Designing a nanobody against a probable Fe(2+)-trafficking protein

The target is the probable Fe(2+)-trafficking protein from Koribacter versatilis: MAHMVKCVKLGREAEGLEEPPFDSELGQKIYNNVSAEAWRGWTEHQKMLLNEYRLQPWKKEHQEFLVQQMEAYFFGEGSEAPKEFVPPSH

The starting binder is a nanobody, numbered sequentially along its chain: EVQLVESGGGLVQPGGSLRLSCAASGFTFGIYIDSWVRQAPGKGLEWVAVILWDGSQKDYVDSVKGRFTISRDNAKKSLYLQMNSLRAEDTAVYYCARYIIGGGGIEDFDRAVRGQGTLVTVSS

Predicted complex (target, then binder):
Amino acid sequence: MAHMVKCVKLGREAEGLEEPPFDSELGQKIYNNVSAEAWRGWTEHQKMLLNEYRLQPWKKEHQEFLVQQMEAYFFGEGSEAPKEFVPPSH
Amino acid sequence: EVQLVESGGGLVQPGGSLRLSCAASGFTFGIYIDSWVRQAPGKGLEWVAVILWDGSQKDYVDSVKGRFTISRDNAKKSLYLQMNSLRAEDTAVYYCARYIIGGGGIEDFDRAVRGQGTLVTVSS
Repeated sequence: MAHMVKCVKLGREAEGLEEPPFDSELGQKIYNNVSAEAWRGWTEHQKMLLNEYRLQPWKKEHQEFLVQQMEAYFFGEGSEAPKEFVPPSH
Repeated sequence: EVQLVESGGGLVQPGGSLRLSCAASGFTFGIYIDSWVRQAPGKGLEWVAVILWDGSQKDYVDSVKGRFTISRDNAKKSLYLQMNSLRAEDTAVYYCARYIIGGGGIEDFDRAVRGQGTLVTVSS
């Protein structure tokens, strides 16, 4: 049976993910509060961020930026793409 | 949930080649990084090579650049590591690992999904 959540991004009840997307407090928070539909929206937004900011998501600072963007996207105000991000030096 | 199974390890002489394979099954939510990581005797885990879910970017640790090639075949749900010009220092258990972007850094191996590993021994 589908797991239903009151999706914080959509503002309505919707089908959630079958399991947390990753094993962490944030992953559990997403599982409890974010629909599968909203998660797919984040996935597309994340691809845009990778492309626009030339991110290498295996790098620590780039990973931290993406986590901050995810938290803002689902749980913060104003999840619009940032106008500018300058990748840190290696 | 996703499951990963490594194969292709073995014993090889210095200067030789091996090709490791990683078969993925199950479903992954989101976009991710696939990696080969290794654990040499008496050492911790070290990432060796990374590739994005769509193959658009790759990177390697300096000690294997020019010798190892990571690749993927998404139709076969498979990840590969071609290892050429092998050295004794490459002896390790090799794991394939998958990291959901946003779920932790690539250095946090406890957050990765990974297989049981395949042993590569490079010895004269």

All structures here are computed, so every effect on binding is a prediction rather than a measurement.

1. The binder's Val50, in CDR2, rests against Trp58 in a target loop. Would V50T hurt how this binder sticks to the target? Result: Yes, it is predicted to hurt. Threonine still meets Trp58, while elsewhere the binder's Glu1 loses a backbone hydrogen bond to target Glu19. Threonine is about the size of valine, so the likely cost is a polar hydroxyl where a methyl suited the aromatic ring. The starting sequence remains the working design.

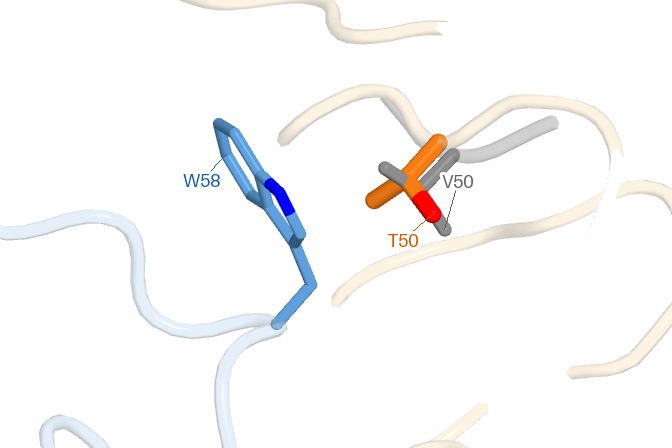
V50T beside target Trp58, with the old side chain in gray, the new one in orange and the target in blue. In every panel, a dashed line is a polar contact in that particular model; the description keeps to bonds found in a majority of the models.

2. The binder's Gly30, in CDR1, only grazes target Trp39 and Thr43, while its Trp53, in CDR2, lies against Lys47 and Leu50 on a target helix. Would G30M with W53D make the binder better? Result: Probably not; predicted binding is worse. Met30 reaches target Pro21, and Asp53 forms a salt bridge with Lys47 but gives up Leu50. A charge pair may be poor compensation for tryptophan's broad nonpolar face, although either swap could be responsible. Both are dropped.

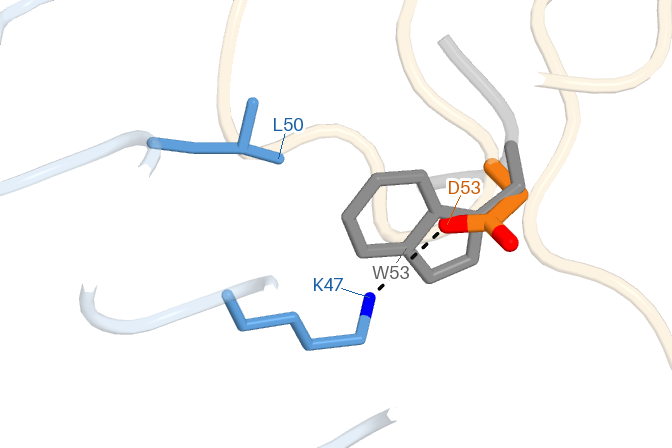
W53D with target Lys47 and Leu50.

3. With no side chain, the binder's Gly30 offers little to target Trp39 and Thr43. Say we engineer G30A into the binder. Gain, loss, or no real change in binding? Result: No real change is predicted. The new methyl touches Trp39, while the binder's neighboring Ile31 loses contact with target Lys47. These small changes may cancel, and the working design keeps glycine.

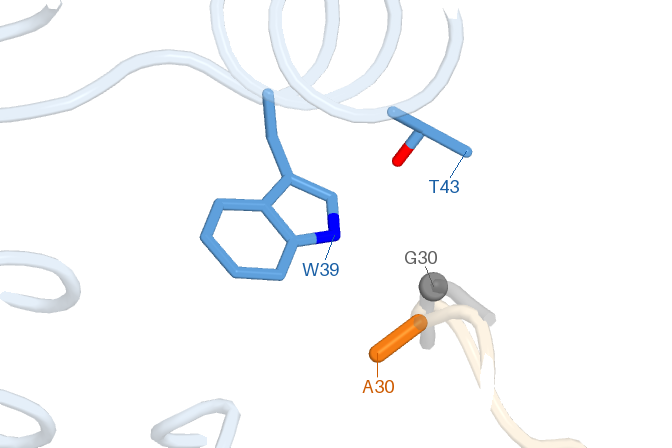
G30A with target Trp39 and Thr43.

4. Back in CDR2, the binder's Val50 presents a compact side chain to target Trp58. Does V50Y sacrifice binding strength? Result: Yes, predicted strength falls. Tyrosine touches target Pro57 as well as Trp58, but the binder shifts on the target, perhaps to accommodate the ring. Together with the threonine result, this suggests a site suited to something both small and nonpolar. Valine stays.

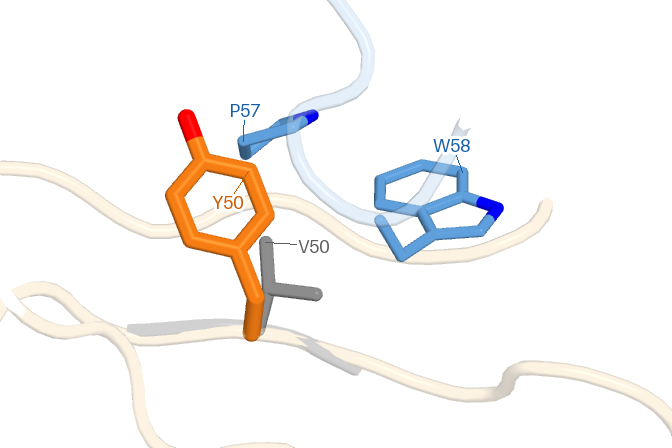
V50Y with target Pro57 and Trp58, the old binder overlaid on the new pose.

5. The binder's Lys58, also in CDR2, makes only glancing contact with the target's Trp58. Does the K58L variant hold on to the target more tightly? Result: Seemingly not; its modelled grip stays similar. Leucine scarcely reaches Trp58 either, which may be why removing the charge matters little. The binder's Asp59 loses its hydrogen bond to Trp58 without evident cost. The swap is not kept.

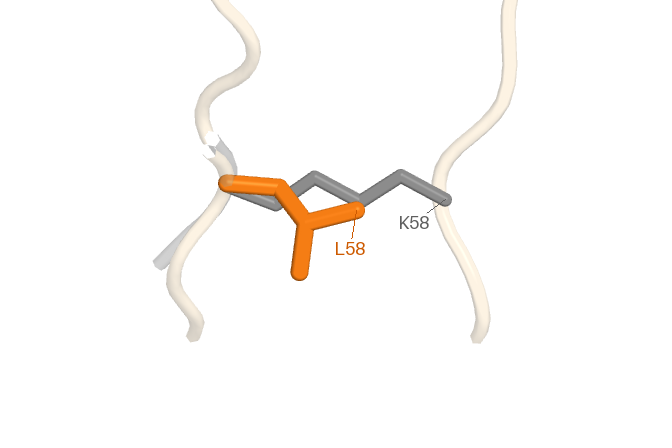
K58L, with no target residue near enough to be drawn.

6. In CDR3, the binder's Gly103 just brushes Phe22 in a target loop. Would G103I hurt how this binder sticks to the target? Result: Yes, it is expected to hurt. Isoleucine settles against Phe22 and its backbone hydrogen-bonds to target Gln63, but the binder's Ile100 loses its own contact with Phe22. The bulky, branched side chain may displace a useful neighbor or strain the loop. The working design is unchanged.

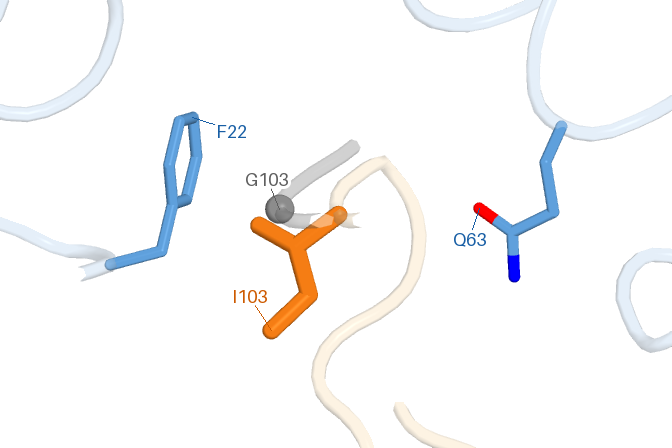
G103I with target Phe22 and Gln63.

7. Alanine adds only a methyl at the binder's Gly103, on the edge of target Phe22. Would G103A make the binder better? Result: Probably not; predicted binding looks unchanged. Ala103 contacts Phe22, and this time the binder's Ile100 keeps its hold on that ring. The position seems to tolerate a small side chain without profiting from it, so glycine stays.

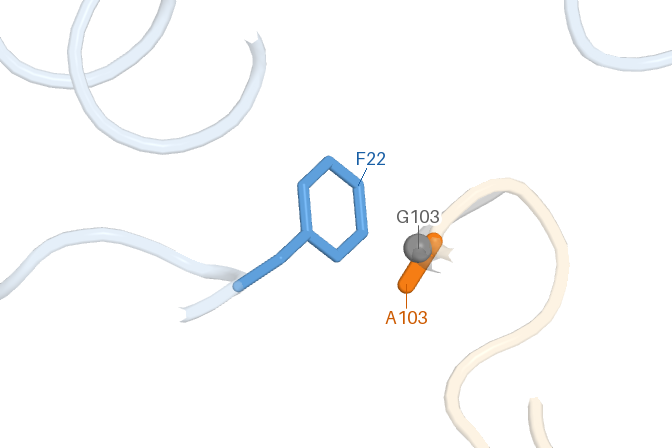
G103A with target Phe22.

8. The binder's Ile33, in CDR1, sits against target Pro57 and Trp58, and its Gly105, in CDR3, lightly touches target Gln63. Say we engineer I33F and G105P into the binder. Gain, loss, or no real change in binding? Result: A predicted gain. Phe33 keeps both partners, Pro105 meets target Lys60, and the binder's Ile106 gains a backbone-to-backbone hydrogen bond with Trp58. An aromatic ring may fit the target's proline and tryptophan better, and Pro105 may steady a glycine-rich loop, but the credit cannot be divided. Both swaps enter the working design.

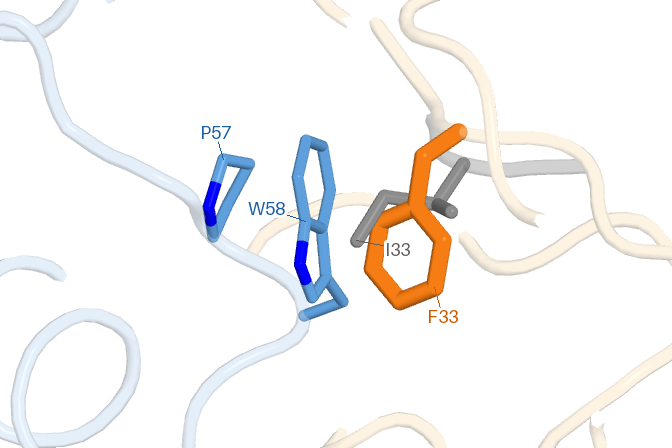
I33F with target Pro57 and Trp58.

9. The binder's Ile31, in CDR1, leans on Gln46 and Lys47 in a target helix. Does I31L sacrifice binding strength? Result: No, predicted strength improves. Leucine keeps both contacts and adds target Thr43. Its branch lies one carbon farther from the backbone, which probably lets it follow the helix surface better. The gain comes even though binder Ile100 leaves target Phe22 and binder Ile101 loses a backbone hydrogen bond to Gln46. Leu31 is carried forward.

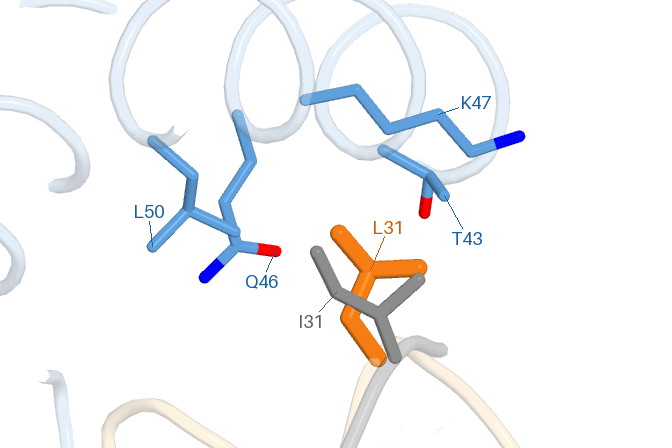
I31L with target Thr43, Gln46, Lys47 and Leu50.

10. In the working design, Gly102 of CDR3 makes a backbone hydrogen bond to target Gln63. Does the G102L variant hold on to the target more tightly? Result: Seemingly not; its computed grip is about the same. Leucine nestles among target Phe22, Gln63, Leu66, Val67 and Met70, but the hydrogen bond disappears, as does one from binder Gln57 to the backbone of target Leu55. The added nonpolar contact may merely repay those losses. The swap is set aside.

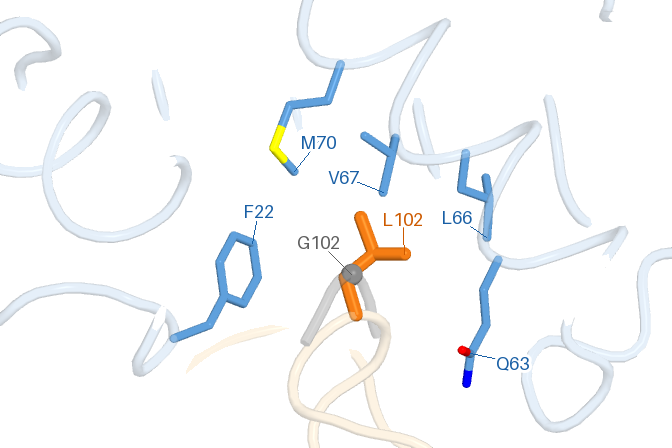
G102L with target Phe22, Gln63, Leu66, Val67 and Met70.

11. The binder's Phe29, in CDR1, lies against Glu19 in a target loop. Would F29P hurt how this binder sticks to the target? Result: No, it is actually predicted to help. Pro29 rests on target Pro21 and makes a backbone hydrogen bond to target Trp39, while binder Ile100 regains target Phe22. Proline restricts the backbone and may hold CDR1 in a shape that suits this bond, whereas a phenyl ring beside a charged glutamate probably offered little. Pro29 joins the working design.

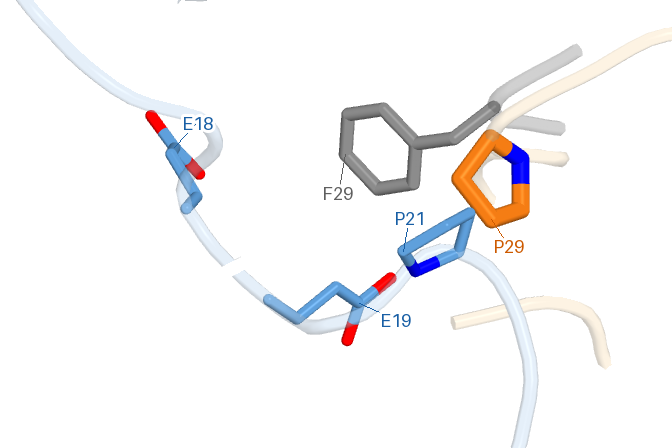
F29P with target Glu18, Glu19 and Pro21.

12. The binder's Gly102 still bonds through its backbone to target Gln63. Would G102M make the binder better? Result: Probably not; it looks worse in the prediction. Methionine reaches target Phe22, Trp42, Leu66, Val67 and Met70. However, the Gln63 bond goes, along with those from binder Pro29 to target Trp39 and from binder Gln57 to target Leu55. As with leucine, filling this hydrophobic patch seems to cost hydrogen bonds, and here the trade appears unfavorable. Glycine is retained.

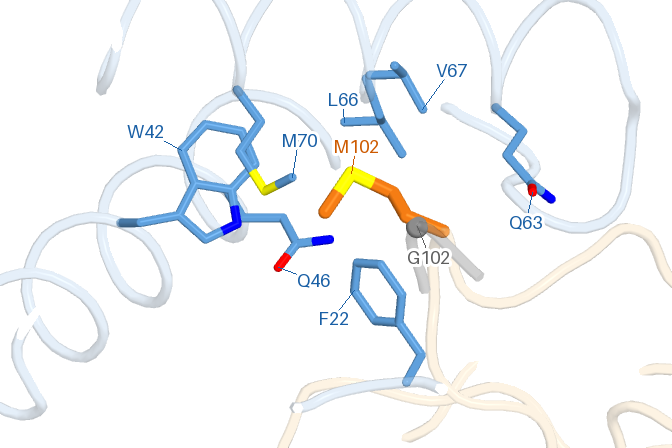
G102M with target residues including Phe22, Trp42, Gln63, Leu66, Val67 and Met70.

13. The binder's Arg111, in CDR3, forms a salt bridge with target Asp23 and a hydrogen bond to its backbone. Say we engineer R111G into the binder. Gain, loss, or no real change in binding? Result: No real change is expected. Gly111 has no lasting target contact, while binder Gly103 gains a backbone hydrogen bond to target Gln63. That bond may compensate, or the salt bridge may be worth little, as is common where water competes for the charges. The working design keeps arginine.

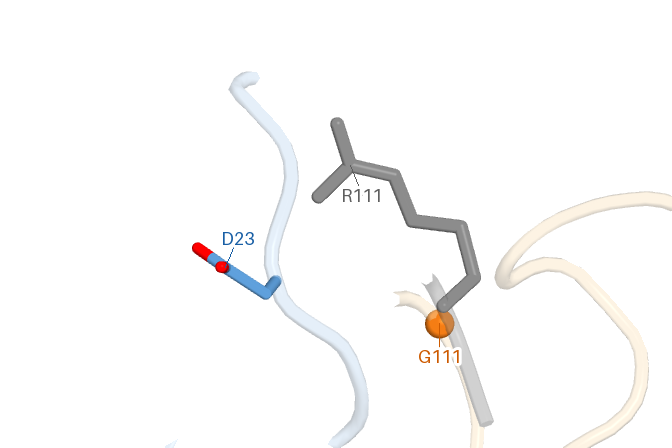
R111G with target Asp23.

14. The binder's Gly104 is another CDR3 residue whose backbone hydrogen-bonds to target Gln63. Does G104Y sacrifice binding strength? Result: Yes, modelled strength drops. Tyrosine keeps that bond and reaches target Phe22, but binder Gly102 loses its bond to Gln63. In CDR2, Trp53 parts from target Lys47 and Gln57 loses its bond to target Leu55. Making room for the ring may unsettle both loops, and the swap is discarded.

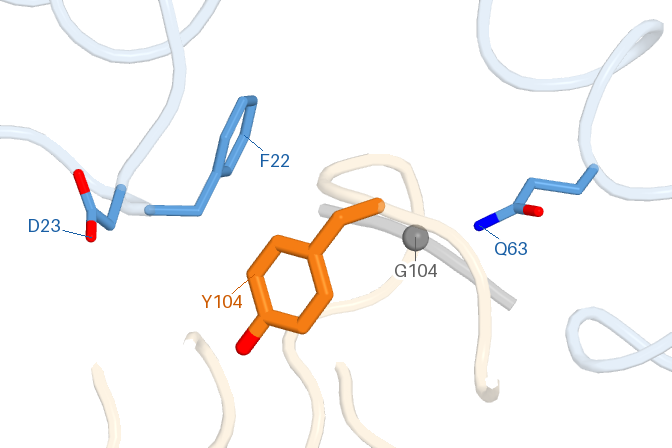
G104Y with target Phe22, Asp23 and Gln63.

15. The binder's Gly103 skims target Phe22 and Gln63, and its Pro105 presses against target Lys60. Does the variant with G103A and P105D hold on to the target more tightly? Result: Seemingly not; its predicted grip loosens. Ala103 contacts Phe22 and bonds through its backbone to Gln63, but Asp105 hardly engages the target and forms no salt bridge with Lys60. G103A alone was neutral in an earlier design, so losing proline's contact and rigidity is the likelier cause. Neither swap is kept.

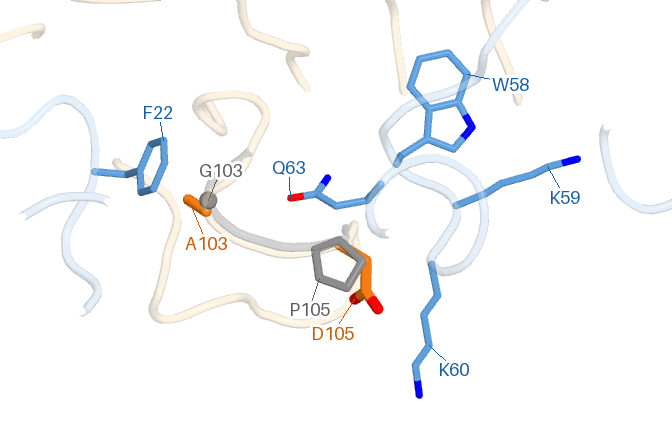
P105D and G103A with target Phe22, Trp58, Lys59, Lys60 and Gln63.

16. The binder's Leu31 lies along target Thr43, Gln46 and Lys47, and its Phe33 meets target Pro57 and Trp58. Would L31W with F33W hurt how this binder sticks to the target? Result: Yes, it is predicted to hurt badly. Trp31 touches Thr43 and hydrogen-bonds to its backbone but loses Gln46 and Lys47, while Trp33 keeps both partners. Binder Gln57 and Gly102 lose their hydrogen bonds to the target, and Pro105 leaves target Lys60. The added bulk probably disturbs the wider fit, though neither swap can be blamed alone. Both are rejected.

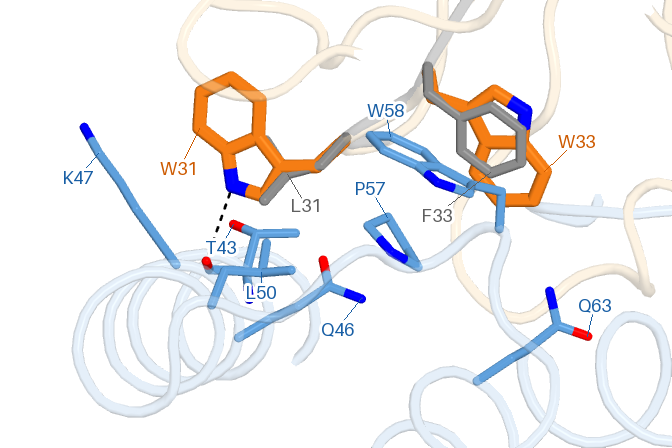
L31W and F33W with target residues including Thr43, Gln46, Lys47, Pro57 and Trp58.

The best design carries F29P, I31L, I33F and G105P, and is predicted to bind far better than the start: EVQLVESGGGLVQPGGSLRLSCAASGFTPGLYFDSWVRQAPGKGLEWVAVILWDGSQKDYVDSVKGRFTISRDNAKKSLYLQMNSLRAEDTAVYYCARYIIGGGPIEDFDRAVRGQGTLVTVSS

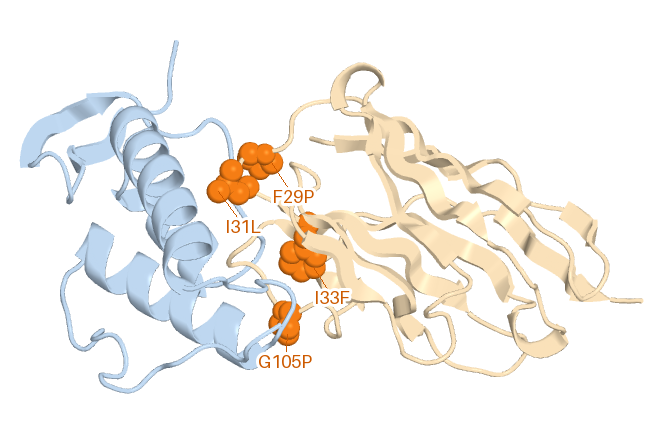
The final complex, with the target in pale blue, the binder in pale orange and the side chains that differ from the start as orange spheres.

The predictions favor a binder that surrounds the target's Pro57 and Trp58 with well-sized nonpolar side chains: Phe33, a compact Val50, Leu52 and Ile106. Along the target helix from Thr43 to Leu50, they favor leucine at binder position 31 and the broad ring of Trp53. Proline suits position 29, beside target Pro21 and Trp39, and apparently position 105, beside target Lys60, though its benefit there appears only together with Phe33. In CDR3, Ile100 and Ile101 supply nonpolar contact, while glycines at 102 and 104 let the backbone bond to target Gln63.

The same predictions argue against a polar or bulky residue at binder position 50, large side chains at 102 to 104, and paired tryptophans at 31 and 33. Designs that place aspartate at 53 or 105, near a target lysine, also fare worse, though each carries a second swap. Overall, they favor a closer fit that preserves the surrounding interface over extra contacts won by adding bulk.